The starting design was an antibody Fv modelled against an IrrE N-terminal-like domain-containing protein from Clostridium. Every structure and binding outcome described here came from computational prediction, and none was measured.

Target sequence: MDNINIIVAKLINKYCTNDPFEIANEFGINTIMCPLGNIKGHYLIIANEKVFFINSDLSQIDKTIVCAAILGHTILYSDLTTFCLNLDFNKQIRQFIIELLDNIIL

Starting design: VH: QVQLVQSGAEVKKPGASVKVSCKASGYTLTYGSVHWVRQAPGQGLEWMGRIQLNKGKTKYAPRLQDRVTMTRDTSTSTVYMELSSLRSEDTAVYYCARQYLLEGFYWGQGTTVTVSS VL: DVVMTQSPLSLPVTLGQPASISCKSSQSQQRRDNIVDLNWFQQRPGQSPRRLIYWNSNRASGVPDRFSGSGSGTDFTLKISRVEAEDVGVYYCMQDFGKSWTFGQGTRLEIK

Structure prediction before any mutation:
Amino acid sequence: MDNINIIVAKLINKYCTNDPFEIANEFGINTIMCPLGNIKGHYLIIANEKVFFINSDLSQIDKTIVCAAILGHTILYSDLTTFCLNLDFNKQIRQFIIELLDNIIL
Amino acid sequence: QVQLVQSGAEVKKPGASVKVSCKASGYTLTYGSVHWVRQAPGQGLEWMGRIQLNKGKTKYAPRLQDRVTMTRDTSTSTVYMELSSLRSEDTAVYYCARQYLLEGFYWGQGTTVTVSS
Amino acid sequence: DVVMTQSPLSLPVTLGQPASISCKSSQSQQRRDNIVDLNWFQQRPGQSPRRLIYWNSNRASGVPDRFSGSGSGTDFTLKISRVEAEDVGVYYCMQDFGKSWTFGQGTRLEIK
């Protein structure tokens, strides 16, 4: 797998957007907004398809960051059979978010 | 296991239209895009267009845009491709195809359309 | 109007020998490095196509490791390290522009 900056450049070039919701849709991933309490987001596999769950109580900026985190997790980690009840923002995921969303934070 | 199942073979006269269906088995076609690709006898693959499933937005190959229409019915997980004003050179096998994530790439079995007098 | 050009169009190969197929893009509207999403497909006689390579060099699931892809910018190569009888068929490169696809014209691989 390429470096994260190259992976992100390929995604942006291919889909002509840095919007992680648009990219997830093109991957065939359903995203659902619902109350999750203190959890920011997670994903499950339902009916053989990956579904992202994003906390509806977050700000729009935070929802976008969480969507980018789940997308990065999906792309960078091939073990997709495990449930993720809370997102891990490790170094690679943070780099993915920064590369994808550089302008949106500001 | 995930499959794209297409409608059966068709024989048409010049000037007619054909509508080919493509149905997902084992999952719901609600998100992502479905592309259509055709292959004339002994020839290569030709991209015809695609439909984005959630909003129904389409993009067609410029050569075909005046004659091709793609639609979807998310309730039945089915996508349709209709080609009008058929000519003999439209004789081909018509494939639907879908990408899922990075690694998933699925083709239908193909639908033979024959245009002859 | 991007055109993908494959060479050779016909490739007779002796069993157990290597094979190499070239694919060239006529134009990149983007940077030429590793940004292009270039795919390789195999179509065996009478079957639907099957993806071998995505994102220039990643092997799809279930594809034997004798298949490899390389290249960037406008020049791409599919290699088969040792051709087997089951490799007979037509090979297509395809550049994926997100909303549209452009195929090369195909390379017919035959066992001599």

Residues are numbered sequentially along each chain. The heavy-chain loops gathered around target residues Asn25 to Asn30, where a helix ends, and reached across to Glu49 and Lys50. The light chain lay along the target helix carrying Ile7 to Lys14, with light-chain Asp37 and Asp96 both forming salt bridges to that lysine. Each variant was made from, and compared with, the best design so far, called the incumbent.

Heavy-chain Lys55His with light-chain Trp55Val was predicted to bind far worse than the starting design. Lys55 had only grazed target Glu22, whereas Trp55, in CDR-L2, had rested against target Ile7, Lys10 and Leu11. Valine offers much less surface than an indole ring, so lost packing is a plausible cause, but the variant could not be placed reliably enough to check.

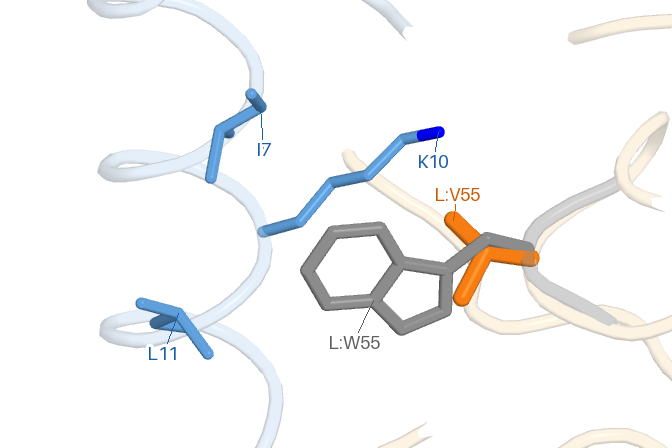
Light-chain Trp55Val is laid onto the earlier design's pose, with the old side chain gray, the new one orange, and target Ile7, Lys10 and Leu11 blue. In every panel, a dashed line is a polar contact in that particular model; the description keeps to bonds found in a majority of the models.

Heavy-chain Asn54Tyr/Tyr100Glu was predicted to impair binding severely. Asn54, in CDR-H2, had hydrogen-bonded to target Asn25, while Tyr100, in CDR-H3, had covered target Gly28 and hydrogen-bonded to the backbone of Lys50. No dependable pose emerged. A glycine leaves the backbone exposed for a flat ring to lie on, a role glutamate would probably fill poorly, though added bulk at position 54 may also have mattered.

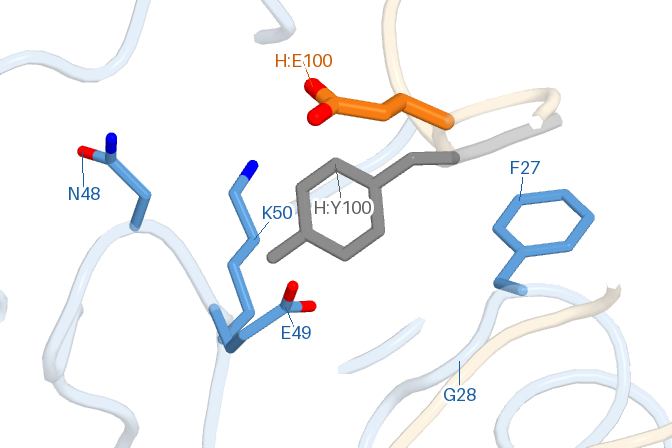
Heavy-chain Tyr100Glu is shown with target Phe27, Gly28 and Asn48 to Lys50.

The heavy-chain Asn54Ser/Gln99Glu variant was predicted to bind better and became the incumbent. Serine preserved the hydrogen bond to target Asn25. In CDR-H3, Gln99 had merely brushed target Lys14 and Phe27, but the similarly sized, negatively charged glutamate formed a salt bridge with Lys14. Elsewhere, heavy-chain Leu102 gained contact with target Ile75, and the light chain lost some packing on Asn13 and Lys14. The new charge pair is a reasonable explanation, although neither substitution was tested alone.

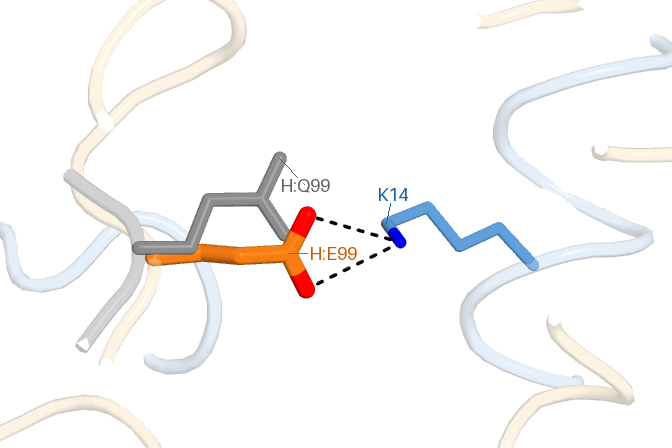
Heavy-chain Gln99Glu is shown beside target Lys14.

In CDR-H1, heavy-chain Tyr31His/Gly32Thr was predicted to be strongly deleterious. Tyr31 had spanned target Gly28, Ile29 and Asn30, hydrogen-bonding to the last, and the Gly32 backbone had bonded to target Asn25. Such a close backbone approach may leave no room for a branched threonine, but without a trustworthy pose this could not be separated from the change of ring.

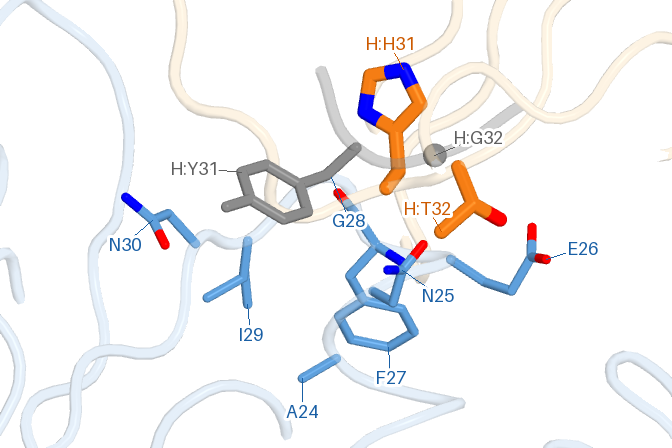
Heavy-chain Tyr31His/Gly32Thr is laid onto the earlier design's pose near target Ala24 to Asn30.

Much weaker binding was predicted for heavy-chain Tyr27Phe/Tyr100Asp, whose position on the target was uncertain. Tyr27, in CDR-H1, had leaned on target Glu49, as phenylalanine could in principle still do. Aspartate at position 100 was the more drastic change, since it has neither a ring to cover target Gly28 nor tyrosine's reach toward the Lys50 backbone.

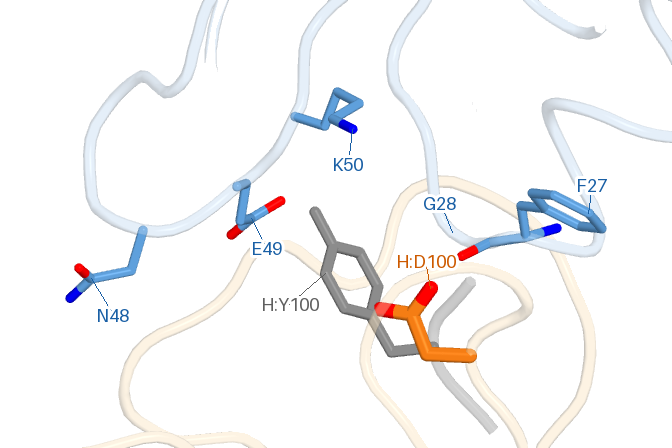
Heavy-chain Tyr100Asp is laid onto the earlier design's pose near target Phe27, Gly28 and Asn48 to Lys50.

Light-chain Asn34Leu/Asp37Trp, in CDR-L1, was predicted to improve binding, and both substitutions were carried forward. Position 34 made no lasting target contact with either side chain. Position 37 traded its salt bridge for packing against target Lys10, Leu11 and Lys14. Lysine's long hydrocarbon stem suits an aromatic neighbour, and Lys14 had other acidic partners, which may have made the trade affordable. Light-chain Trp55 lost contact with target Leu11, while light-chain Phe97 and Gly98 engaged target Asn13 and heavy-chain Gln52 gained a hydrogen bond to target Glu22.

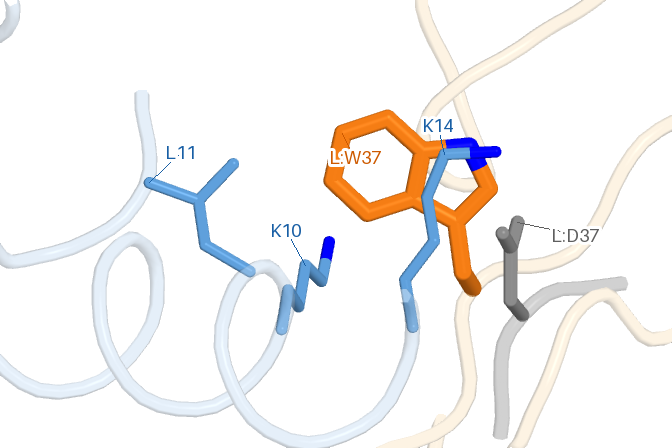
Light-chain Asp37Trp is shown with target Lys10, Leu11 and Lys14.

With heavy-chain Tyr31Glu/Glu103Asp, the design was predicted to bind far more weakly and had no reliable pose. Glu103, in CDR-H3, had made no consistent target contact, so suspicion falls mainly on position 31. There, a negative charge replaced a neutral ring that had lain over target Gly28 to Asn30, and burying that charge would probably be costly.

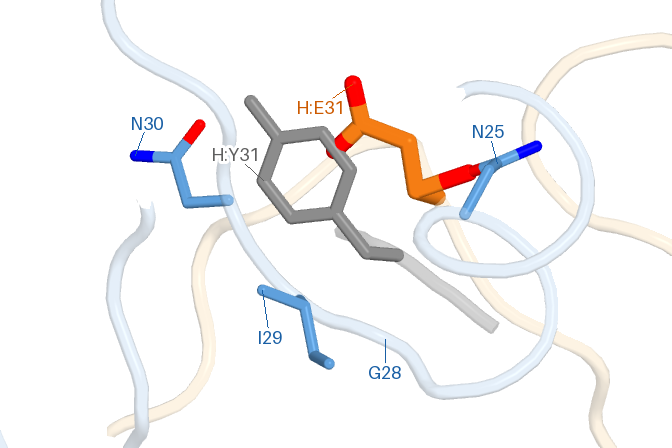
Heavy-chain Tyr31Glu is shown with target Asn25 and Gly28 to Asn30.

Pairing heavy-chain Tyr100His with light-chain Asp96Phe was predicted to impair binding greatly. Histidine still covered target Gly28 but lacked the hydrogen bond to the Lys50 backbone. Likewise, phenylalanine in CDR-L3 still touched target Lys14 but could not form the salt bridge. Light-chain contacts with target Asn13 and Cys16 also fell away. Packing alone thus seemed insufficient at one or both sites.

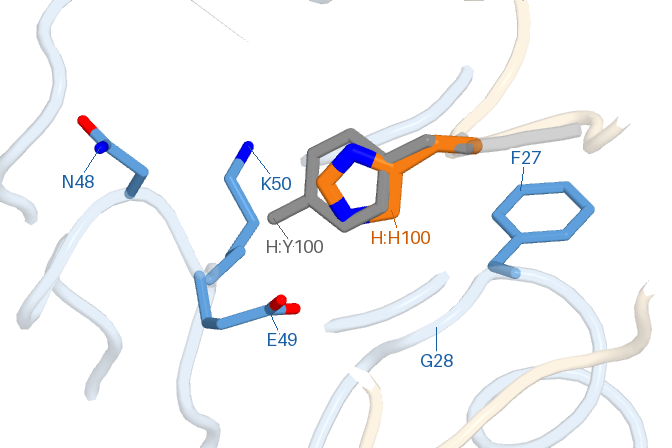
Heavy-chain Tyr100His is shown with target Phe27, Gly28 and Asn48 to Lys50.

Heavy-chain Leu102Ile with light-chain Lys99Ile was predicted to be neutral, so the incumbent stayed. At position 102, in CDR-H3, isoleucine met target Phe27 and Ile75 as leucine had. At position 99, in CDR-L3, it retained the backbone hydrogen bond with target Lys14 and the packing on Tyr15 and Cys16, none of which requires a positive charge.

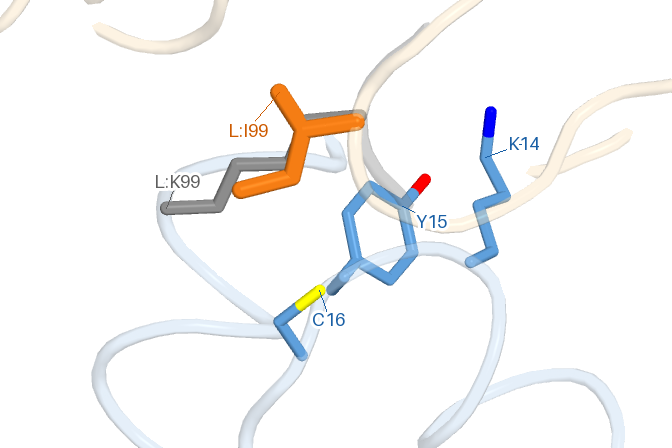
Light-chain Lys99Ile is shown with target Lys14, Tyr15 and Cys16.

Predicted binding was essentially unchanged by heavy-chain Gln52Glu/Leu101Gly, which was not adopted. Position 52, in CDR-H2, exchanged hydrogen bonds to target Glu22 and Glu26 for one to Asn25. Glycine in CDR-H3 gave up leucine's packing on target Phe27 and Ile29 but kept the backbone hydrogen bond with Phe27, suggesting that the main chain mattered more here than a large side chain.

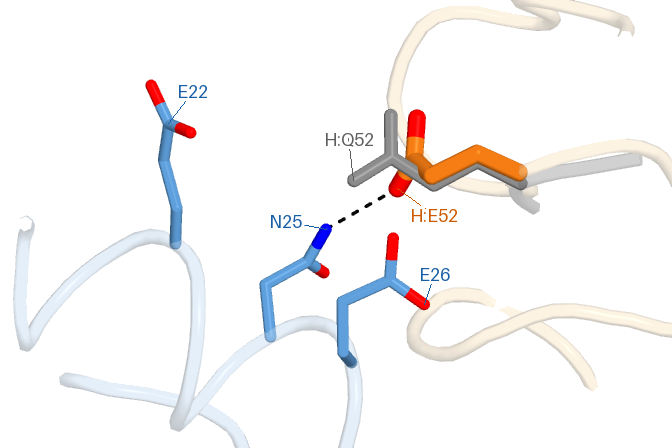
Heavy-chain Gln52Glu is shown with target Glu22, Asn25 and Glu26.

The variant combining heavy-chain Leu101Glu and light-chain Ile35Val was predicted to bind much worse and could not be positioned with confidence. Since glycine had been tolerated at position 101, losing leucine's packing is an unlikely explanation by itself. A carboxylate beside the hydrophobic target Phe27 and Ile29 may have been the problem. Shortening Ile35, which had reached from CDR-L1 to target Ile6, Ala9 and Lys10, could also have contributed.

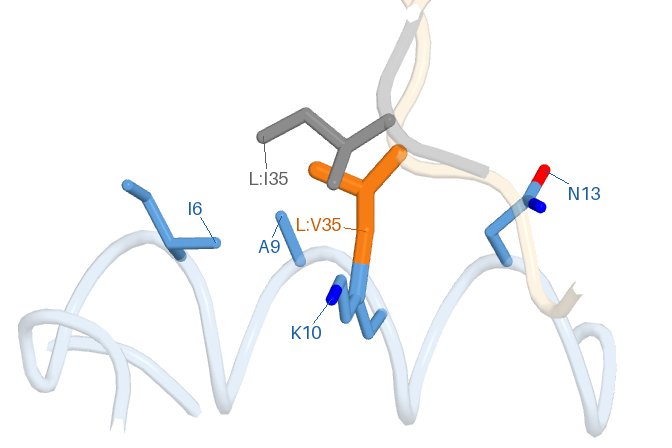
Light-chain Ile35Val is shown with target Ile6, Ala9, Lys10 and Asn13.

Light-chain Leu34Asn/Gly98Arg was predicted to bind more tightly and replaced the incumbent. The restored Asn34 only skimmed target Asn13. Arginine in CDR-L3 kept glycine's backbone hydrogen bond with Asn13 and added packing on target Cys16. Meanwhile, light-chain Arg32 gained a hydrogen bond to the target Asn5 backbone, packing on Ala9 and a salt bridge with target Glu99, while light-chain Trp55 lost contact with target Lys10. The benefit may therefore have come partly from neighbouring residues settling differently.

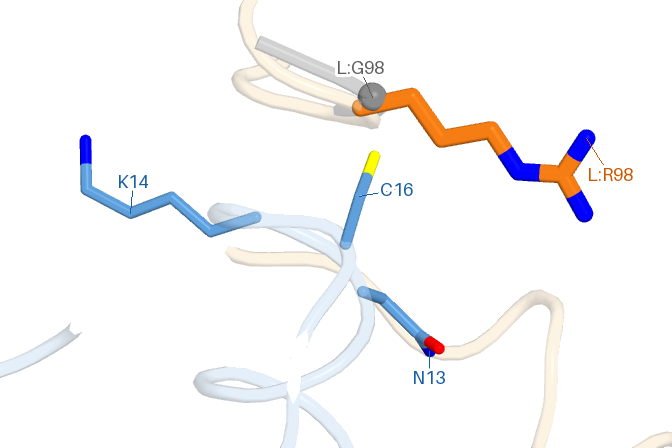
Light-chain Gly98Arg is shown with target Asn13, Lys14 and Cys16.

Heavy-chain Tyr31Ser/Leu101Ser was predicted to bind about as well as the incumbent and was set aside. Ser31 kept the hydrogen bond to target Asn30, added one to the Gly28 backbone and nestled against Asn25 and Gly28. Ser101 retained the backbone bond with target Phe27 and hydrogen-bonded to Lys50, which also gained a salt bridge from heavy-chain Glu103. New polar contacts apparently offset the loss of two large side chains.

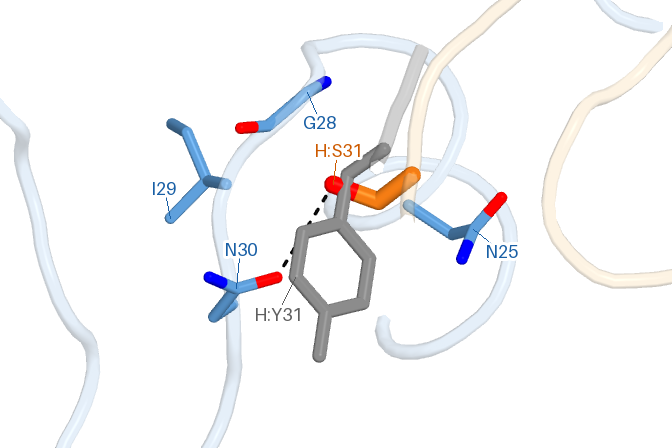
Heavy-chain Tyr31Ser is shown with target Asn25 and Gly28 to Asn30.

Together, heavy-chain Tyr100Phe and light-chain Asp33Pro were predicted to be highly deleterious. Phenylalanine stayed on target Gly28 but had no hydroxyl for the Lys50 backbone. In CDR-L1, proline lost aspartate's marginal contact with target Asn13, and the adjacent Arg32 let go of target Asn5, Ala9 and Asn13, although light-chain Trp55 regained target Lys10. The missing hydroxyl, a loop constrained by proline, or both could account for the result.

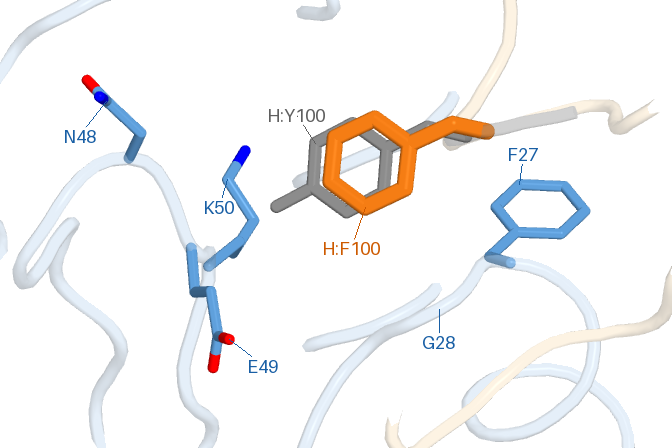
Heavy-chain Tyr100Phe is shown with target Phe27, Gly28 and Asn48 to Lys50.

Heavy-chain Tyr27Asn/Ser33Tyr was predicted to bind far worse, with no credible pose. Asparagine removed the ring that had rested on target Glu49, while tyrosine introduced bulk where a small CDR-H1 serine had hydrogen-bonded to target Glu26. Lost packing and crowding are both possible causes.

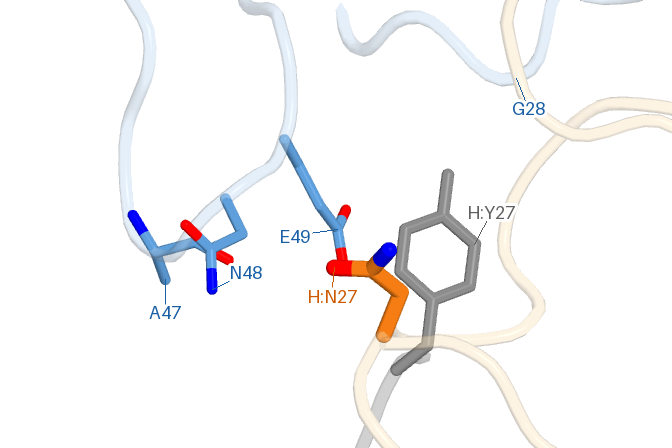
Heavy-chain Tyr27Asn is laid onto the earlier design's pose near target Gly28 and Ala47 to Glu49.

The best design overall carried heavy-chain Asn54Ser/Gln99Glu and light-chain Asp37Trp/Gly98Arg. It was predicted to bind far better than the start, with a confidently modelled interface.

Final design: VH: QVQLVQSGAEVKKPGASVKVSCKASGYTLTYGSVHWVRQAPGQGLEWMGRIQLSKGKTKYAPRLQDRVTMTRDTSTSTVYMELSSLRSEDTAVYYCAREYLLEGFYWGQGTTVTVSS VL: DVVMTQSPLSLPVTLGQPASISCKSSQSQQRRDNIVWLNWFQQRPGQSPRRLIYWNSNRASGVPDRFSGSGSGTDFTLKISRVEAEDVGVYYCMQDFRKSWTFGQGTRLEIK

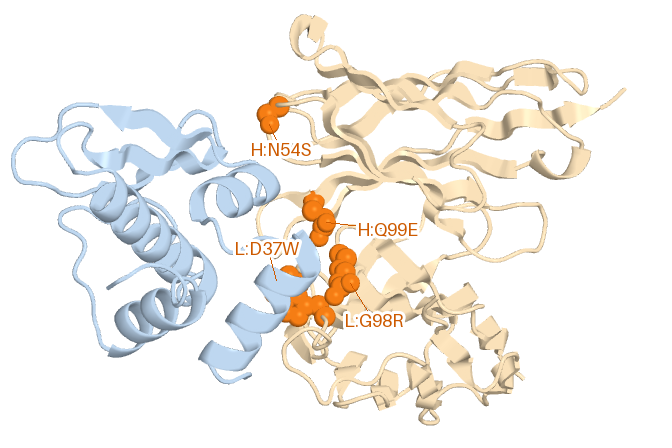
The final complex is shown with the target pale blue, the binder pale orange and the side chains that differ from the start as orange spheres.

Because substitutions came in pairs, preferences at single positions remain inferences. Around target Lys14, the predictions favor acids at heavy-chain 99 and light-chain 96, with tryptophan at light-chain 37 for packing. Along target Asn13 to Cys16, they favor backbone hydrogen bonds and packing from light-chain Arg98 and either lysine or isoleucine at light-chain 99. At target Gly28 and Lys50, they favor heavy-chain Tyr100, which supplies both ring and hydroxyl; every variant replacing it fared far worse. Near target Asn25 and Glu26, small residues at heavy-chain 32, 33 and 54 appear preferable, while target Phe27 and Ile75 suit leucine or isoleucine at heavy-chain 102. Heavy-chain 31 and 101 tolerated serine together, but the predictions argue against acids at heavy-chain 31, 100 or 101, and suggest caution in shrinking light-chain Ile35 or Trp55 or replacing heavy-chain Tyr27.